Interface chemistry of a nanobody against the UPF0122 protein SAS1170 of Staphylococcus aureus

The site considered here is built mainly from helices, and it asks a binder to solve two problems at once. Leucines, a valine and aromatic side chains form greasy patches that reward close, water-excluding contact. Around and between them lie acidic, basic and amide groups, which lose their water on binding and need a partner in return. A binder therefore has to put oily and polar side chains each in the right place. The target is the UPF0122 protein SAS1170 from Staphylococcus aureus, in a sequence that may be one domain of it, and the binder is a nanobody. Structures and outcomes alike were computed, not measured: each round was judged on a predicted model of the complex and how well its interface was rated.

Target sequence: MGQNDLVKTLRMNYLFDFYQSLLTNKQRNYLELFYLEDYSLSEIADTFNVSRQAVYDNIRRTGDLVEDYEKKLELYQKFEQRREIYDEMKQHLSNPEQIQRYIQQLEDLE

Starting nanobody sequence: QVQLVETGGGLVQPGGSLRLSCTASGFTISGKMMTWYRQAPGKQRELVAVIAGFDGRSNYTDSVRGRFTISRDNTKNMVYLQMNSLKPEDTAVYYCNVLNNNSWGQGTQVTVSS

Modelled complex:
Amino acid sequence: MGQNDLVKTLRMNYLFDFYQSLLTNKQRNYLELFYLEDYSLSEIADTFNVSRQAVYDNIRRTGDLVEDYEKKLELYQKFEQRREIYDEMKQHLSNPEQIQRYIQQLEDLE
Amino acid sequence: QVQLVETGGGLVQPGGSLRLSCTASGFTISGKMMTWYRQAPGKQRELVAVIAGFDGRSNYTDSVRGRFTISRDNTKNMVYLQMNSLKPEDTAVYYCNVLNNNSWGQGTQVTVSS
Repeated sequence: MGQNDLVKTLRMNYLFDFYQSLLTNKQRNYLELFYLEDYSLSEIADTFNVSRQAVYDNIRRTGDLVEDYEKKLELYQKFEQRREIYDEMKQHLSNPEQIQRYIQQLEDLE
Repeated sequence: QVQLVETGGGLVQPGGSLRLSCTASGFTISGKMMTWYRQAPGKQRELVAVIAGFDGRSNYTDSVRGRFTISRDNTKNMVYLQMNSLKPEDTAVYYCNVLNNNSWGQGTQVTVSS
């Protein structure tokens, strides 16, 4: 597994949290087993009595769909940006002008 | 300016433990994926562990899974790597970084002598 696979898996865990309700049961089960439970394609195929190629094609297309949802909706990206702003606000609580700037940044994310 | 300072390396016997620390300055680590890499002599630098920006979700290369734990403290702007059950194959210079940054600190040497 290449080094980018570690990052991609972690990212997909987050995107799954945000977008799993938009997936069919089959799409959700395959993504969960593959990215969250670290099942191999062969193990998933055996579990659902389908070909390994069918599992691969489904996971690839579902991953693309989830990334397209994120491209359009940015739920994960905006979640990350809000958390960064919250942490910075905690470090500047005694500076009202800075707090007002952070609040504006949060409003811009709405 | 993004700066990363790694500490905590040393010489340890096989089976031992070390805890590496990474102090970040010039940016906040909050909300960012942070990483540990290592580079053994004559080898390319490889990603060892990654940790998410907020809730501590992490991932590891297979060779360290179950033995190493990446963690973070956003209020101190620090990242850690707890290394247990160390093996001679873990001997390397260890670097932390923010994901996709091409500037590296000096790293910290970990040597596991057999």

Residues are numbered sequentially along each chain shown, not by an antibody scheme. In the starting model, the nanobody's CDR1 lay near the acidic end of the site, with K32 in a salt bridge to target E84, S30 hydrogen-bonded to target D87, and M33 against target L10. In CDR2, V50 met L6 and L10, A52 touched Y14, F54 lay against F79, E80 and R83, D55 hydrogen-bonded to Y14, R57 paired with D17, and N59 bonded to the backbone of L6. Framework residues R45, L47 and N74 and CDR3 residue L99 completed the contact, with L99 against V7.

Round 1 combined three mutations, T28R and K32R in CDR1 and I51L in CDR2, and the variant ranked lower than the starting design, which remained the working design. T28 had rested against target E84 and E88, K32 had paired with E84, and I51 had only grazed L10. No dependable placement was predicted for the new side chains. Both arginines carry the positive charge that acidic neighbors would be expected to welcome, so the contacts do not explain the result.

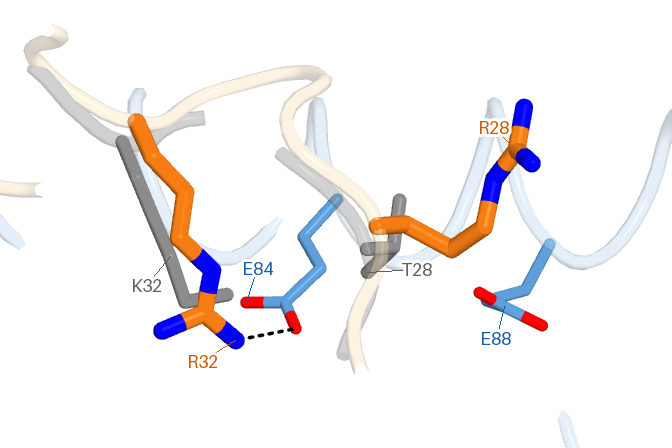
Close-up of T28R and K32R with target residues E84 and E88; the old side chains are gray, the new ones orange and the target's residues blue. Throughout, dashed lines are the polar contacts of just the one model drawn; some don't hold up in repeat predictions, and the text doesn't count them.

Round 2 joined M33W in CDR1, G53A in CDR2 and N100G in CDR3, and the variant ranked higher, becoming the new working design. M33 had met only target L10. W33 lay against V7, L10, R11 and Y14 and hydrogen-bonded to Y76 and E80. A53 made a glancing contact with E80, while residue 100 had no lasting contact before or after. Some CDR1 contacts disappeared, including the K32 salt bridge with E84. A large aromatic side chain that can also hydrogen-bond plausibly suits this mixed surface, though the three mutations were not separated.

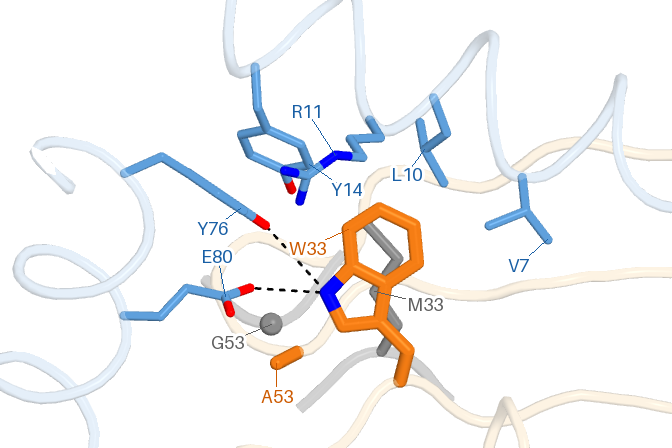
Close-up of M33W and G53A with target residues V7, L10, R11, Y14, Y76 and E80.

Round 3 brought together W33L in CDR1 and S58V and N59Y in CDR2, and its predicted affinity was far lower; the working design was kept. W33 had the broad contacts just described, S58 brushed L10, and N59 hydrogen-bonded to the backbone of target L6 while resting against that residue. The model gave no trustworthy position for the replacements. Leucine is smaller than tryptophan and cannot hydrogen-bond through its side chain, which may have contributed, but the loss cannot be assigned to one position.

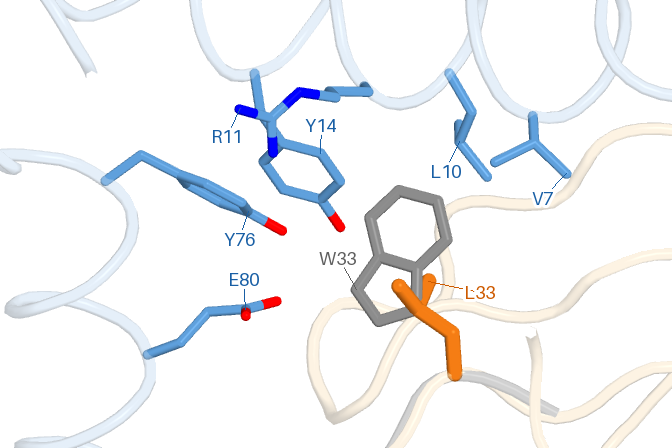
Close-up of W33L, laid onto the earlier design's pose, with target residues V7, L10, R11, Y14, Y76 and E80.

Round 4 tested F54R alone, in CDR2, and the variant was a far poorer predicted binder, so it was not carried forward. F54 had lain against target F79 and R83. The arginine had no reliably predicted placement. A likely reason is that a charged side chain replaced a greasy one beside aromatic F79, with the positive charge of R83 also close by.

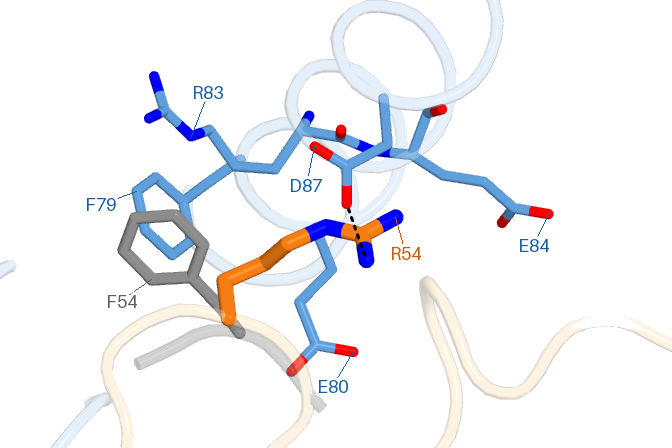
Close-up of F54R with target residues F79, E80, R83, E84 and D87.

Round 5 made the single mutation A52G in CDR2, and predicted binding was improved; this variant became the working design. A52 had rested against target Y14, whereas G52 only skimmed L10 and Y14. The gain therefore came without a stronger contact at the mutated residue itself. Removing a methyl group may have eased the fit of the loop against the helix, although the contacts do not prove this.

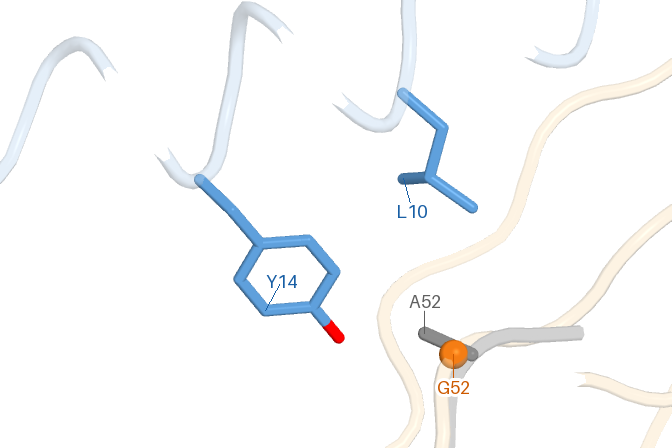
Close-up of A52G with target residues L10 and Y14.

Round 6 changed three CDR2 residues together, F54Y, D55G and R57M, and the variant ranked far lower, leaving the working design in place. In that design F54 contacted target Y14, F79, E80 and R83, and D55 hydrogen-bonded to Y14. R57 formed a salt bridge with D17, lay against Y14, and hydrogen-bonded to N13 and to its backbone. None of the new side chains was placed with confidence. Losing the charges of D55 and R57 could well have left polar target groups unpaired, but the share of each mutation is unknown.

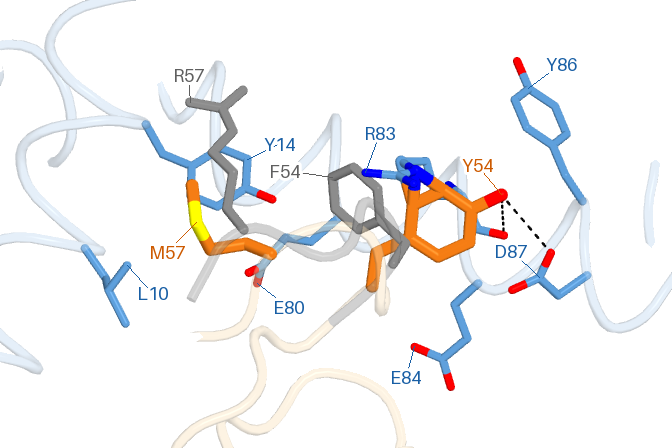
Close-up of F54Y and R57M with target residues L10, Y14, E80, R83, E84, Y86 and D87.

Round 7 combined W33M in CDR1 with G52A and A53G in CDR2, and was predicted to bind far more weakly; the working design stood. Here the new contacts could be read. M33 kept L10 and R11 but lost V7, Y14 and both hydrogen bonds, to Y76 and E80. A52 again rested against Y14, and G53 touched nothing consistently. T28 regained E84 and E88, and S30 regained D87, while R57 lost one hydrogen bond to N13. The recovered CDR1 contacts evidently did not compensate in the prediction. The smaller reach of methionine is a reasonable suspect, though it was not tested alone.

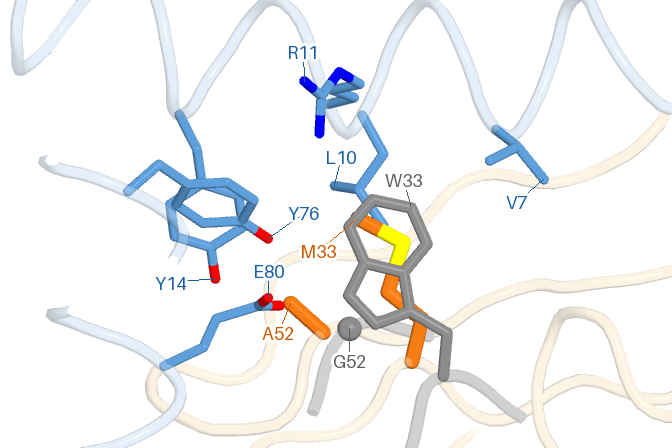
Close-up of W33M and G52A with target residues V7, L10, R11, Y14, Y76 and E80.

Round 8 tested R57L by itself in CDR2, and predicted affinity was far lower, so R57 was retained. Leucine lay against target L10 and Y14, a sensible greasy contact. What vanished was the salt bridge with D17 and the hydrogen bonds to N13 and its backbone, and F54 also lost its contact with F79. Because this was a single mutation, the loss belongs to position 57, and the missing charge and polar bonds are its likeliest cause.

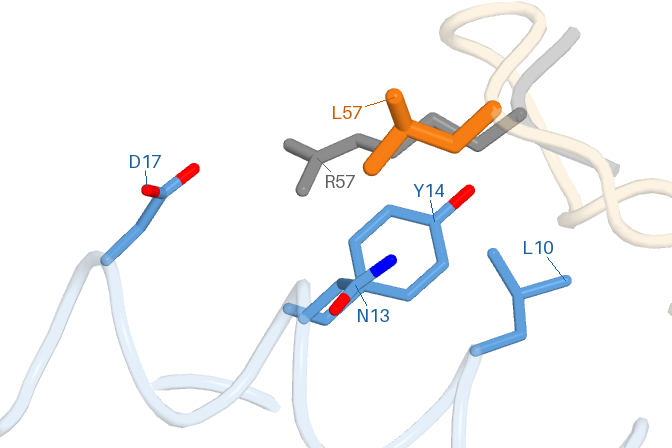
Close-up of R57L with target residues L10, N13, Y14 and D17.

Round 9 joined V50M, I51Y and F54Q, all in CDR2, and the variant was a far poorer predicted binder; nothing was carried forward. V50 had lain against target L10, I51 had lightly touched the same leucine, and F54 had covered Y14, F79, E80 and R83. The replacements had no settled position in the model. Polar glutamine is an unlikely match for the aromatic part of F54's surroundings, but the larger side chains at 50 and 51 may have mattered as well.

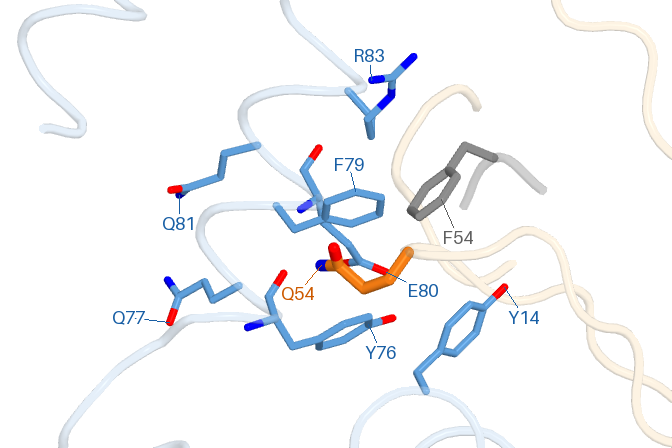
Close-up of F54Q, laid onto the earlier design's pose, with target residues Y14, Y76, Q77, F79, E80, Q81 and R83.

Round 10 put S30H in CDR1 together with A53N and R57Y in CDR2, and it ranked far lower than the working design, which was unchanged. S30 had made slight contact with target E84 and D87, and A53 with Y14 and E80. R57 had its salt bridge with D17 and its bonds at N13. No new contacts could be assigned with confidence. Tyrosine can hydrogen-bond but lacks arginine's positive charge, which may account for part of the drop.

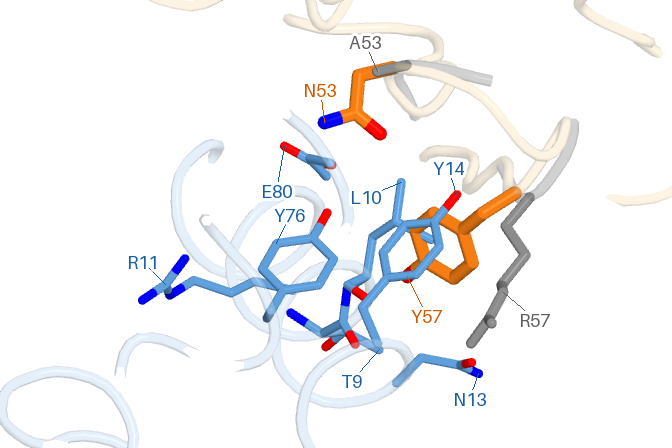
Close-up of R57Y and A53N, laid onto the earlier design's pose, with target residues T9, L10, R11, N13, Y14, Y76 and E80.

Round 11 introduced only N59W, in CDR2, and predicted binding was greatly reduced; N59 stayed. The asparagine had hydrogen-bonded to the backbone of target L6 and rested against that residue. Tryptophan could not be placed dependably. It is much bulkier than asparagine and was probably too large for the space beside L6.

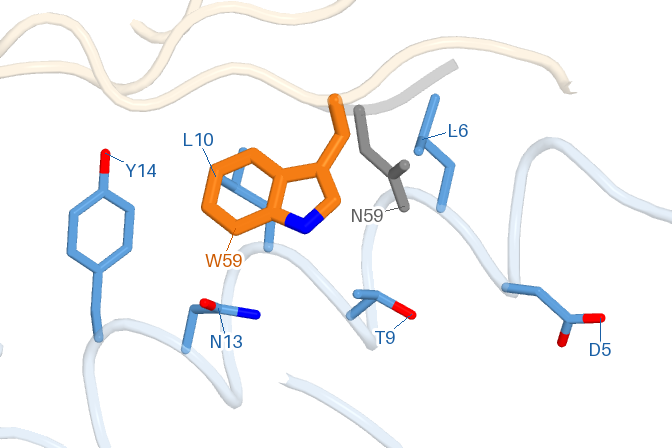
Close-up of N59W with target residues D5, L6, T9, L10, N13 and Y14.

Round 12 replaced a single CDR2 residue, V50Q, and the variant was predicted to bind far more weakly, so the working design persisted. V50 had been a compact, greasy contact for target L10. The model offered no firm position for glutamine, whose polar amide would be expected to pay a cost for being buried against leucine.

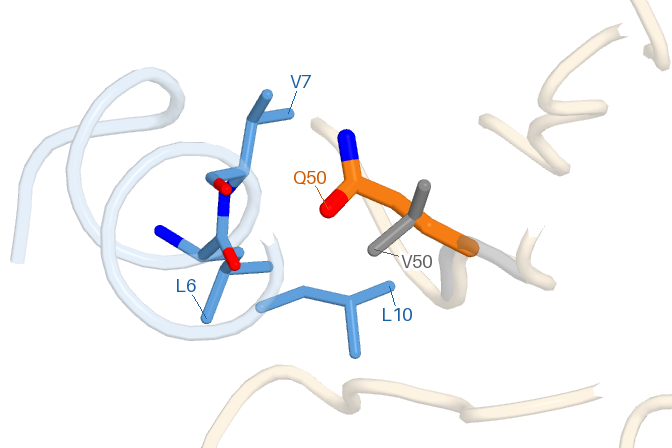
Close-up of V50Q, laid onto the earlier design's pose, with target residues L6, V7 and L10.

Round 13 combined F54K and D55Y in CDR2 with L99M in CDR3, and ranked far lower; the working design was again kept. F54 had bridged Y14, F79, E80 and R83 on the target, D55 had hydrogen-bonded to Y14, and L99 had rested against V7. None of the three replacements had a credible predicted placement. Lysine puts a positive charge where a greasy ring had been, a plausible handicap near F79 and R83, but the round does not isolate it.

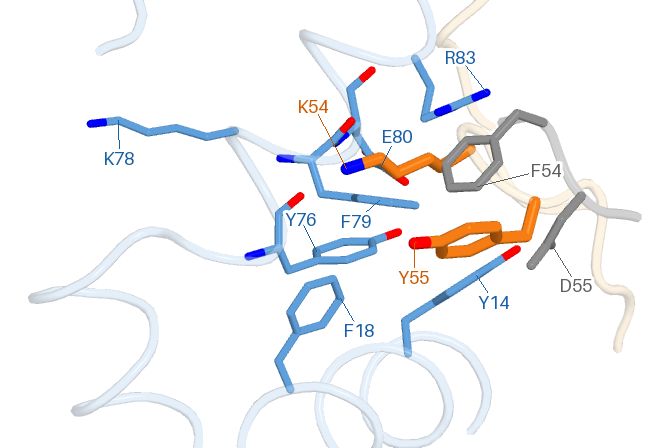
Close-up of F54K and D55Y, laid onto the earlier design's pose, with target residues Y14, F18, Y76, K78, F79, E80 and R83.

Round 14 joined G31Y in CDR1 with F54I and R57G in CDR2, and predicted affinity was far lower, so the variant was set aside. Its contacts were visible. Y31 lay against target E84, which G31 had only grazed. I54 touched Y76, F79 and E80 but no longer Y14 or R83. G57 kept just a hydrogen bond from its own backbone to Y14, without the salt bridge to D17 or the bonds at N13. Glycine has no side chain to replace those interactions, a probable contributor to the loss.

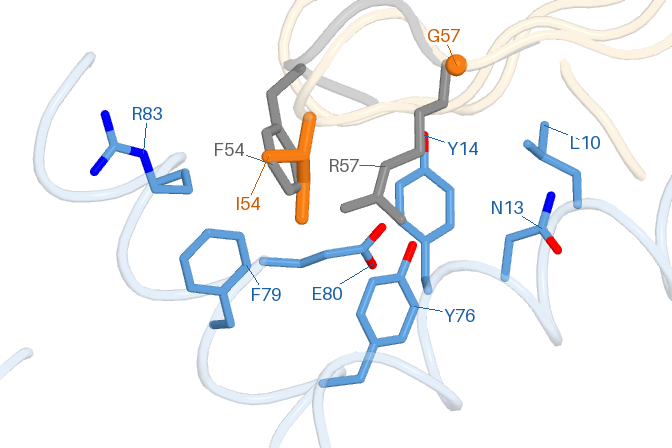
Close-up of F54I and R57G with target residues L10, N13, Y14, Y76, F79, E80 and R83.

Round 15 combined G31E in CDR1 with V50P and N59D in CDR2, and the variant was a far poorer predicted binder; the working design did not change. G31 had sat close to target E84, V50 against L10, and N59 at the backbone of L6. The new residues were not modelled with confidence. Negative charges introduced near acidic E84 and D5 might have been repelled, but proline at 50 could equally have disturbed the loop.

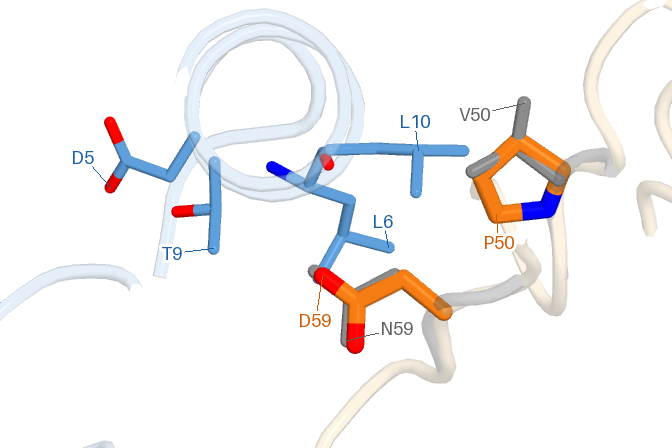
Close-up of N59D and V50P, laid onto the earlier design's pose, with target residues D5, L6, T9 and L10.

Round 16 altered three neighboring CDR2 residues, F54L, D55S and R57Y, and predicted binding was much reduced, so it too was not adopted. The working design had F54 over Y14, F79, E80 and R83, D55 bonded to Y14, and R57 paired with D17 on the target. The model did not define where the substitutes would go. Two charged side chains were lost at once, which probably hurt, though leucine's lack of an aromatic ring may also have counted.

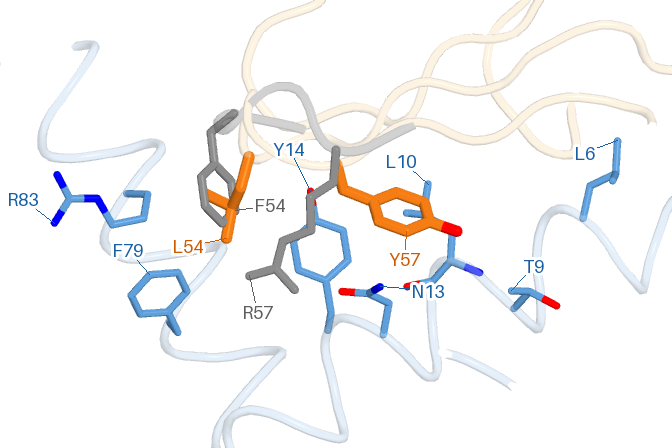
Close-up of R57Y and F54L, laid onto the earlier design's pose, with target residues L6, T9, L10, N13, Y14, F79 and R83.

The best design overall was therefore the variant from round 5, which carries M33W, A52G, G53A and N100G relative to the start. It ranked far higher than the starting nanobody, and its predicted interface is held with moderate confidence.

Final nanobody sequence: QVQLVETGGGLVQPGGSLRLSCTASGFTISGKWMTWYRQAPGKQRELVAVIGAFDGRSNYTDSVRGRFTISRDNTKNMVYLQMNSLKPEDTAVYYCNVLGNNSWGQGTQVTVSS

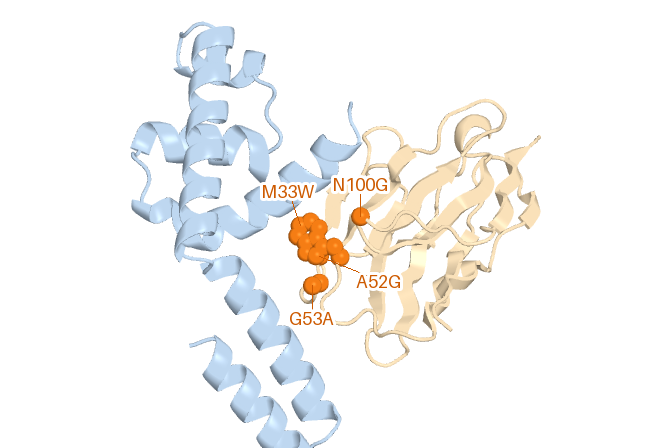
The whole final complex, with the target pale blue, the binder pale orange and the side chains that differ from the start shown as orange spheres.

Taken together, the predictions favor a binder that meets this target mainly through CDR2, with a broad aromatic anchor from CDR1. At position 33 they favor tryptophan, which spans target V7, L10, R11 and Y14 and bonds to Y76 and E80; methionine and leucine fared worse, though always alongside other mutations. Position 50 is best kept small and greasy against L10: glutamine failed alone, and methionine and proline failed in combinations. Position 52 favors glycine over alanine, a preference seen in a single mutation.

Position 54 favors phenylalanine beside Y14, F79, E80 and R83. Arginine alone was strongly disfavored, while tyrosine, glutamine, lysine, isoleucine and leucine were tried only in company. Position 57 calls for arginine, to pair with D17 and bond at N13. Leucine alone lost heavily despite good greasy contact, and every combination that removed this arginine also ranked far lower. Position 59 favors asparagine, which reaches the backbone of L6; tryptophan alone was poor, and tyrosine and aspartate fell in combinations. Keeping D55 for Y14 and L99 for V7 is prudent, but neither was tested in isolation.

What the predictions advise against is polarity or charge in the greasy contacts at 50 and 54, loss of the positive charge at 57, and bulk at 59. They also suggest that added contact with the acidic CDR1-facing edge, around E84, does not by itself make up for losses at the center. Whether any of these designs binds in reality remains unknown.